# Fitting a minibinder to FAD synthase

The starting design was a 74-residue minibinder that laid two helices against FAD synthase from the Patescibacteria group.

Target sequence: MKKRVVAFGVFDLIHPGHAAFLKRARALGDELVVVVARDARVTREKGNAPLFRERERLALVAAMRWVDKAVLGEAAGRWTLLARLKPAVVALGYDQTVATPAIVRQIAKLKNRPRIVPLPRVGPRHHASSQFKARLYDRPQTHP

Starting binder: MKKTLDKKRFEYLKAQAAFIAQFANDNSKKAFEILVELIMSIAKKAGIKISPDKAIKQFEKNSKFKKKFIKIKK

Here is the predicted structure of the unmutated complex.
């Protein structure tokens, strides 16, 4: 049967670290589904809206070679998406340490629990794109 | 009011599209269409008039992607 890998991320301003992560995640199975964080979650956690809107980030991720399907994360505190996706593997990136306990708790609730595979950093010289985004949005956000 | 931010987004999108084209799905017309549609959408929000042909030129720097574009455009 098809071994589905699920990965999570914001993917605002995609860089070589994101590409390496997606390639490594895809290699863990037969299909890679990427869950792209919604704008509201990013704003709540980072204090600034992403440079690209969630549907724009979804489109950019969906165009990547190693991504078989890209979907938006859940808008509310529901975690039914992960159960519905039925992953065999969940690949976790180093830049998701803030969300990792919540993801692990939801995985523990699944009937058919996936293997959790942490993927190491690509290199020490890369910074999370959140620092770059913060400099671009150095002011309070208002949505028109 | 948001025109300056949207113009910055368009500038970054051009670089993003060129970068992502190196890793686009080689055999999928879908990846090409997704990137062209995104460029057109953000250009519109920025008040930038761009034709589909000019949007496609953002990907022509990659020779592999250029070959696929020629096949798809036909």
């Amino acid at each position: 049967m098809k071994k589905r890998v699920v990965a999570f991320g914001v993917f605002d301003l995609i860089h070589p670290g994101h590409a390496a992560f997606l390639k490594r995640a895809r290699a863990l199975g037969d299909e890679l589904v990427v869950v792209v964080a919604r704008d509201a979650r990013v704003t709540r956690e980072k204090g600034n809206a992403p440079l690209f809107r969630e549907r724009e980030r979804l489109a950019l991720v969906a165009a990547m070679r190693w991504v078989d399907k890209a979907v938006l994360g859940e808008a509310a505190g529901r975690w039914t998406l992960l159960a519905r996706l039925k992953p065999a593997v969940v690949a976790l990136g180093y830049d998701q340490t803030v969300a990792t306990p919540a993801i692990v708790r939801q995985i523990a609730k699944l009937k058919n629990r996936p293997r959790i595979v942490p993927l190491p950093r690509v290199g020490p010289r890369h910074h999370a794109s959140s620092q770059f985004k913060a400099r671009l949005y150095d002011r309070p956000q208002t949505h028109p | 009011m948001k025109k300056t931010l949207d113009k910055k987004r368009f500038e970054y999108l051009k670089a993003q599209a060129a970068f992502i084209a190196q890793f686009a799905n080689d055999n999928s017309k879908k990846a090409f269409e997704i990137l062209v549609e995104l460029i057109m959408s953000i250009a519109k929000k920025a008040g930038i008039k761009i034709s589909p042909d000019k949007a496609i030129k953002q990907f022509e720097k990659n020779s592999k992607f250029k070959k696929k574009f020629i096949k798809i455009k036909k």

The binder's first helix ran from the target's Leu51 and Phe52, past its Ile14, to its Met64–Trp66 loop. After a short turn, the second helix came back along the target helix bearing Glu56, Leu60 and Ala63.

All structures and outcomes here were computed rather than measured, with binding judged by how a structure predictor rated each interface. Each variant was built on the current lead and compared with it, beginning with the starting design.

## Along the two helices

The first variant paired Arg9→Met with Leu35→Asn. Arg9 had hydrogen-bonded to the target's Leu51 backbone and formed a salt bridge with its Glu56, while Leu35 rested on target Ala63. Predicted binding was far weaker, with no reliable pose. Methionine cannot reproduce those polar links and asparagine is a poor hydrophobic partner, so either could have been responsible.

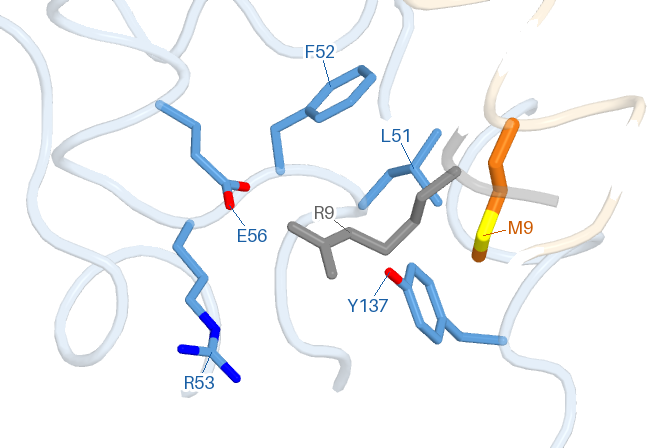
Arg9→Met overlaid on the starting pose near target Leu51 and Glu56, with the old side chain gray, the new one orange and target residues blue. Throughout, dashed lines are the polar contacts of just the one model drawn; only those that persist from model to model count as bonds in the text.

Next came Asn25→Asp, Ala31→Gly and Ile34→Val. Asn25 had grazed target Arg65, Ala31 sat on target Ala63, and Ile34 covered target Ala59 and Ala62. The combination was predicted to be neutral and was not kept. Asp25 formed a salt bridge with target Arg65, while the two smaller residues nearly lost contact, so gains and losses may have cancelled.

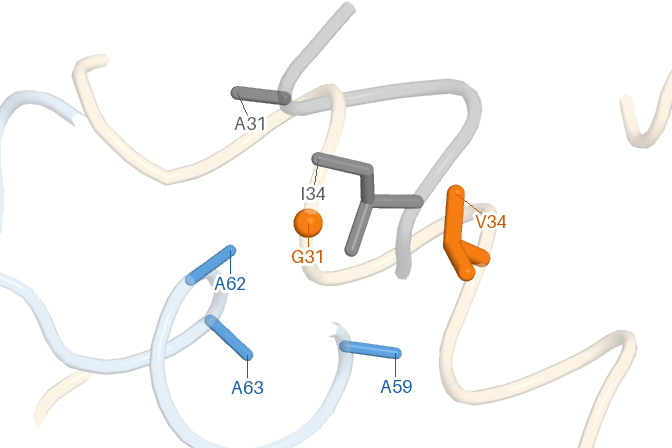
Ile34→Val and Ala31→Gly beside target Ala59, Ala62 and Ala63.

Leu13→Lys and Phe23→Leu changed the first helix, where the binder's Leu13 had met target Phe52 and Phe23 lay against target Ala19, Met64 and Trp66. The modelled interaction got much weaker. No dependable pose emerged, but both added charge and a missing ring could disturb hydrophobic packing.

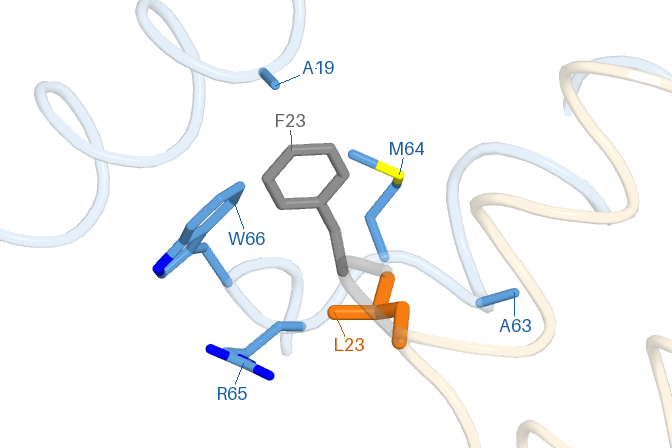
Phe23→Leu overlaid near target Ala19, Met64 and Trp66.

Asp26→Glu came with Lys45→Leu. Asp26 had only brushed target Arg65, whereas Lys45 paired with target Glu56, close to target Arg53. This variant was predicted to bind far worse. Losing the salt bridge may have mattered, though the binder's placement was too uncertain to tell.

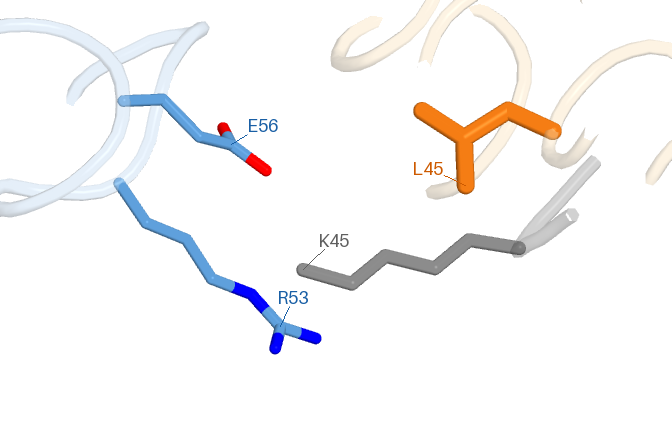
Lys45→Leu overlaid near target Arg53 and Glu56.

Ala24→Lys and Leu38→Ala replaced a peripheral loop residue and a leucine lying across target Glu56 and Leu60. Computed binding fell sharply, leaving no trustworthy pose. Alanine may have opened a gap against the target helix, but the lysine's effect could not be separated.

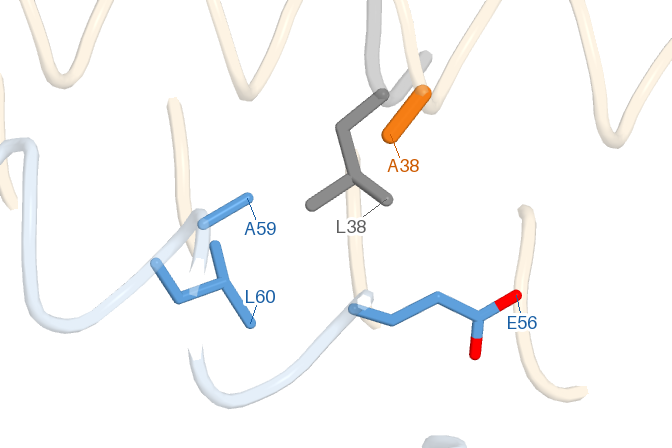
Leu38→Ala overlaid near target Glu56, Ala59 and Leu60.

## Around the target's Ala63 and Met64

Another variant combined Leu5→Phe, Ile20→Glu and Ala31→Ser. Leu5 had skimmed target Leu51, Ala31 touched target Ala63, and Ile20 nestled among the target's Ile14, Leu60, Ala63 and Met64. The trio was predicted to be strongly deleterious and could not be placed confidently. Burying glutamate's charge in such oily surroundings was a plausible cause.

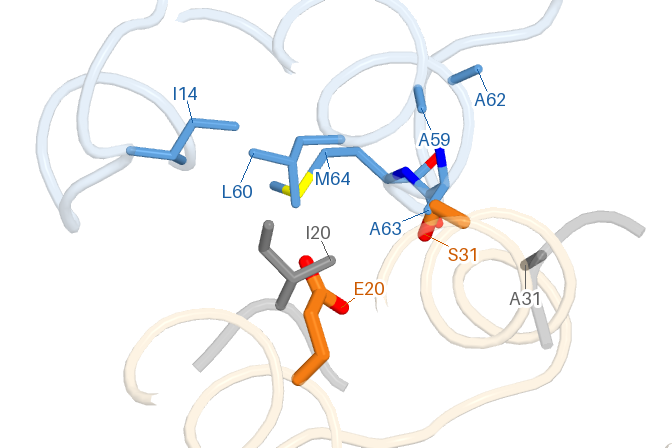
Ile20→Glu and Ala31→Ser overlaid near target Ile14, Leu60, Ala63 and Met64.

The same nestled isoleucine changed in Ile20→Leu, alongside Lys2→Arg and Asn25→Val. Lys2 had sat near target Arg53, and Asn25 beside target Arg65. Predicted binding was weaker and the pose uncertain. Leucine keeps the hydrophobicity but branches differently, so shape might matter here, although either companion mutation could have contributed.

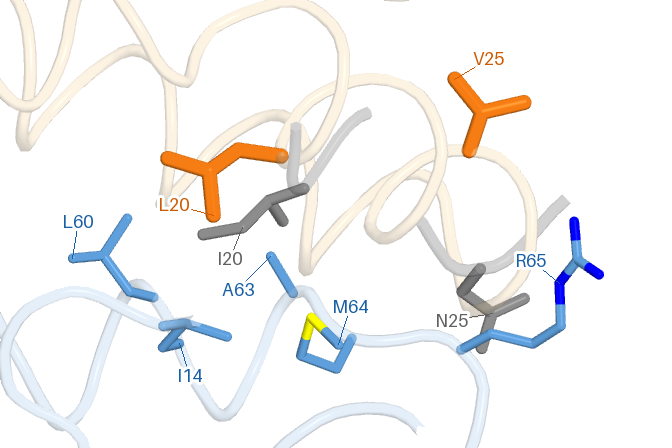
Ile20→Leu and Asn25→Val overlaid near target Leu60, Met64 and Arg65.

Ala24→Ile and Ala31→Lys enlarged two alanines, the first scarcely reaching target Ala63 and Arg65, the second resting on that Ala63. The modelled interaction got much stronger, and this variant became the current lead. Lys31 hydrogen-bonded to the backbone of target Ala62, Met64 and Val67 while lying along target Ala63, Met64 and Arg65. Ile24 remained marginal, and binder Phe23 lost a backbone hydrogen bond to target Arg65. Carbonyl oxygens at the end of a helix often lack partners, so lysine probably helped by capping the target helix with its positive tip. It was never tested alone, however.

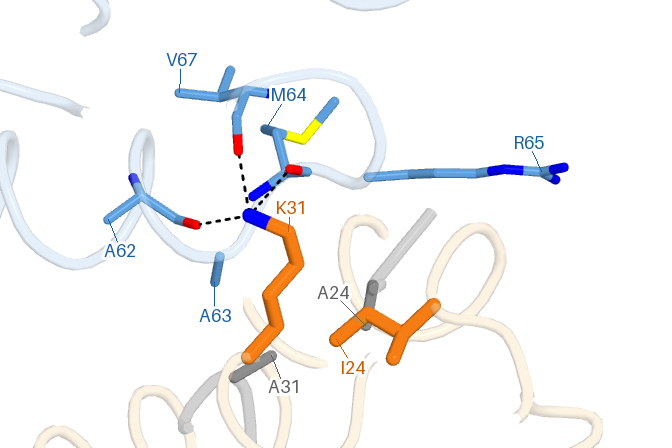
Ala31→Lys and Ala24→Ile beside target Ala62, Ala63, Met64 and Val67.

Arg9→Gln and Ile20→Gln followed. Arg9 still linked target Leu51 and Glu56, and Ile20 touched target Leu60, Ala63 and Met64. Computed binding dropped steeply, with no convincing pose. Glutamine would remove the salt bridge at one site and bring polarity into a hydrophobic patch at the other.

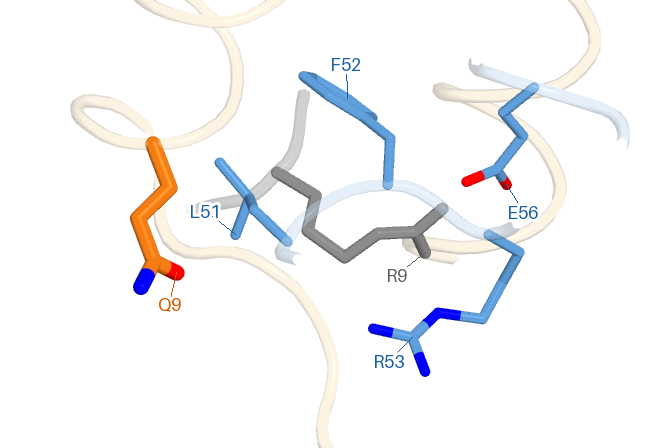
Arg9→Gln overlaid near target Leu51, Arg53 and Glu56.

Phe23→Tyr and Lys31→Arg altered the ring beside target Met64 and Trp66 and the lysine bonded to the target backbone. The pair was predicted to bind far worse. Yet Tyr23 kept the same neighbours, and Arg31 added a backbone hydrogen bond to target Arg65 while losing its packing against target Met64. These contacts did not explain so large a drop.

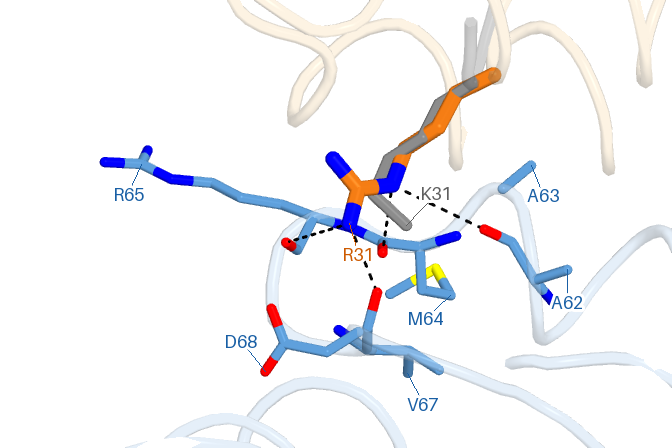
Lys31→Arg beside target Ala62, Met64, Arg65 and Val67.

## The target's Phe52, Arg53 and Glu56

Farther along the second helix came Ile42→Phe and Lys45→Glu. Ile42 had leaned on target Phe52 and Glu56, and Lys45 formed a salt bridge with that glutamate. Computed binding went up, and both mutations joined the current lead. Phe42 kept the same partners, while Glu45 paired with target Arg53 despite lying near the negative Glu56. The larger ring may have filled the site better, and the target's adjacent opposite charges offered position 45 a partner of either sign. Neither mutation could be credited separately.

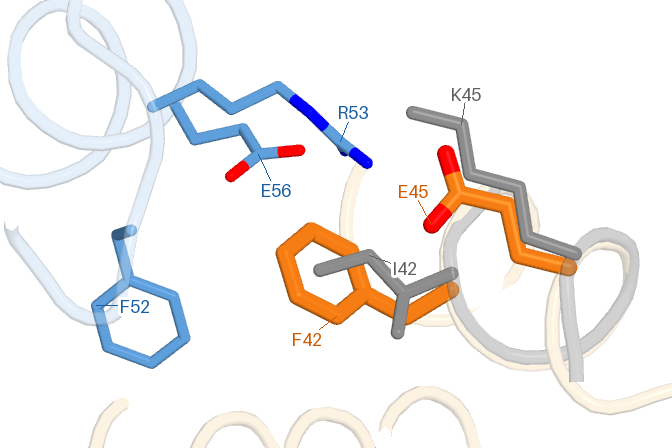
Ile42→Phe and Lys45→Glu near target Phe52, Arg53 and Glu56, with the earlier binder overlaid on the new pose.

## The face of the first helix

Gln16→Ser and Phe23→Asn shortened two side chains. Gln16 had hydrogen-bonded to the target's Ile14 backbone and touched its Leu13 and Phe52, while Phe23 contacted target Ala19 and Met64–Trp66. Predicted binding was much weaker, without a reliable pose. Serine probably lacked glutamine's reach, and asparagine the ring's broad surface.

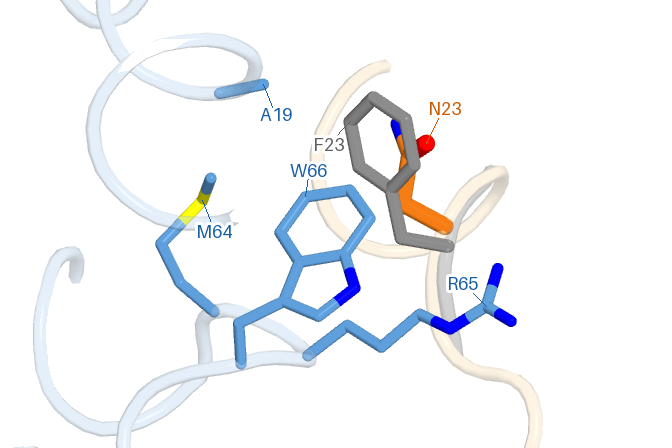
Phe23→Asn with target Ala19, Met64, Arg65 and Trp66.

Gln16→Ile and Glu45→Trp replaced the partners of the target's Ile14 backbone and its Arg53. Together they were predicted to be highly deleterious. The pose was unresolved, but neither new side chain could reproduce the polar link it displaced.

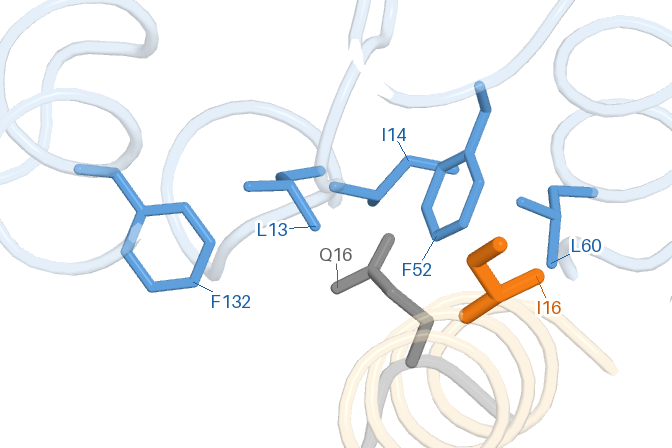
Gln16→Ile overlaid near target Leu13, Ile14 and Phe52.

Phe23→Asn, Phe32→Lys and Phe42→Lys exchanged three rings. Phe23 had lain against target Ala19 and Met64–Trp66, Phe42 against target Phe52 and Glu56, and Phe32 had no steady target partner. The modelled interaction weakened greatly. Asn23 packed only against target Trp66, though its backbone bonded to target Arg65. Lys42 gained a salt bridge to target Glu56 as binder Arg9 lost its own. Reduced hydrophobic contact was a likely cost, and replacing Phe32 might have disturbed the binder's fold.

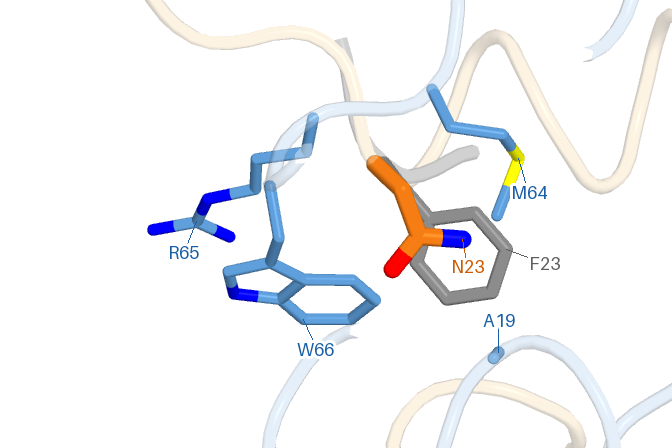
Phe23→Asn beside target Ala19, Met64, Arg65 and Trp66.

Tyr12→Arg and Leu13→Trp changed neighbours, the first touching the target's Leu13 and Leu51, the second its Phe52 and Leu60. This variant was predicted to bind much worse. Arg12 traded target Leu13 for Phe52, and Trp13 added a hydrogen bond to the target's Glu56 backbone. Elsewhere, binder Arg9 and Ile34 lost packing, suggesting that the new side chains had shifted how the helices sat.

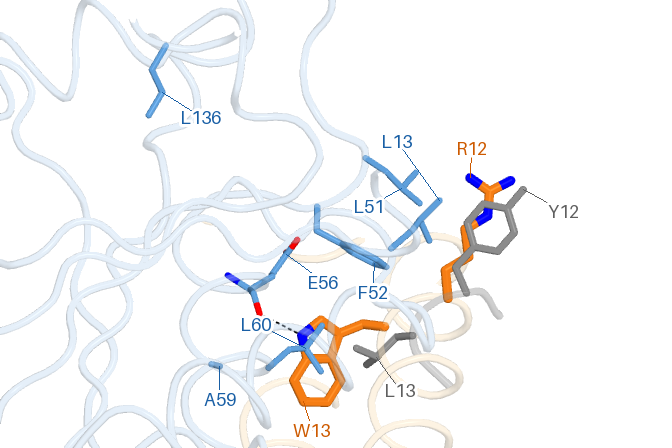
Tyr12→Arg and Leu13→Trp among target Leu13, Leu51, Phe52, Glu56 and Leu60.

## The connecting loop and the charged edge

Asn25→Pro, Asp26→Pro and Ser41→Lys altered outlying positions, of which only Asn25 had even grazed the target, at its Arg65. The set was predicted to be beneficial and became the current lead. Pro25 settled against target Arg65, and Lys41 formed a salt bridge with target Glu56, while binder Glu45 lost its bridge to target Arg53. The prolines may have stiffened the loop, though the new charge pair could also explain the gain.

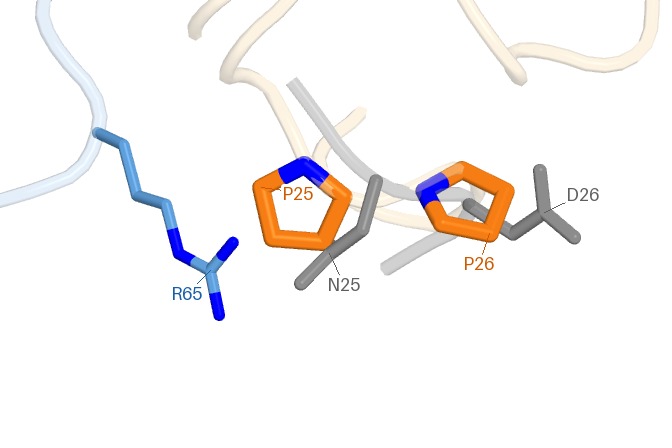
Asn25→Pro and Asp26→Pro near target Arg65.

Arg9→Ala, Ile34→Val and Glu45→Thr trimmed three side chains. Arg9 had held target Leu51 and Glu56, Ile34 covered target Ala59, Ala62 and Ala63, and Glu45 lay near target Glu56. Computed binding went down sharply, with no dependable pose. Since Ile34→Val had appeared in a neutral variant, losing arginine's polar links seemed a likelier cause.

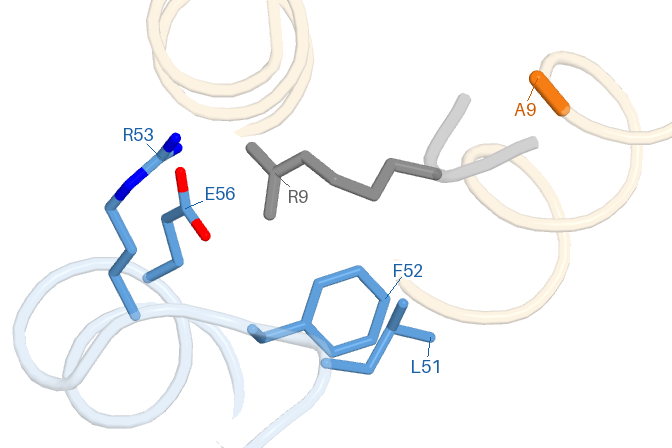
Arg9→Ala overlaid near target Leu51, Phe52, Arg53 and Glu56.

## The whole interface

The best design carried Ala24→Ile, Asn25→Pro, Asp26→Pro, Ala31→Lys, Ser41→Lys, Ile42→Phe and Lys45→Glu. It had a confidently modelled interface and was predicted to bind far better than the start.

Final binder: MKKTLDKKRFEYLKAQAAFIAQFIPPNSKKKFEILVELIMKFAKEAGIKISPDKAIKQFEKNSKFKKKFIKIKK

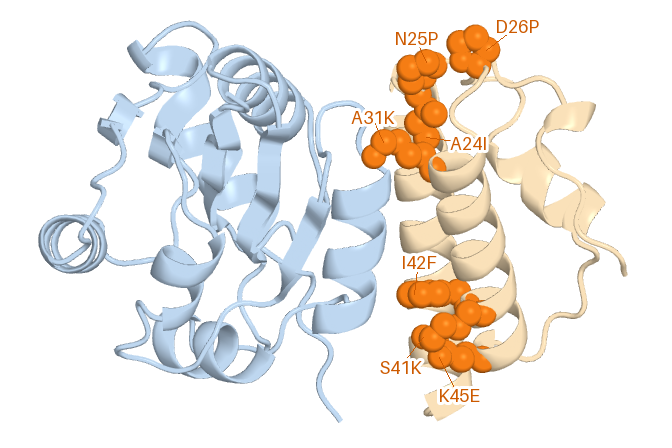
The final complex, with the target pale blue, the binder pale orange and mutated side chains as orange spheres.

Because mutations always came in groups, the lessons for single positions are inferences. The predictions favored a hydrophobic face, with binder Leu13, Ile20, Ile34, Leu35 and Leu38 against the target's Ala59–Met64 stretch. Aromatic rings surrounded it: Tyr12 on target Leu51, Phe19 on target Ile14–Pro16, Phe23 on target Trp66 and Phe42 on target Phe52.

They also favored side chains able to donate hydrogen bonds to the target's backbone, namely Arg9, Gln16 and Lys31, along with prolines in the binder's loop and a lysine at position 41 facing target Glu56. They disfavored variants that put polar or charged residues at binder positions 13, 20 or 23, shrank Leu38, or removed those donors. Even the mild-looking pairing of Tyr23 with Arg31 was predicted to be costly.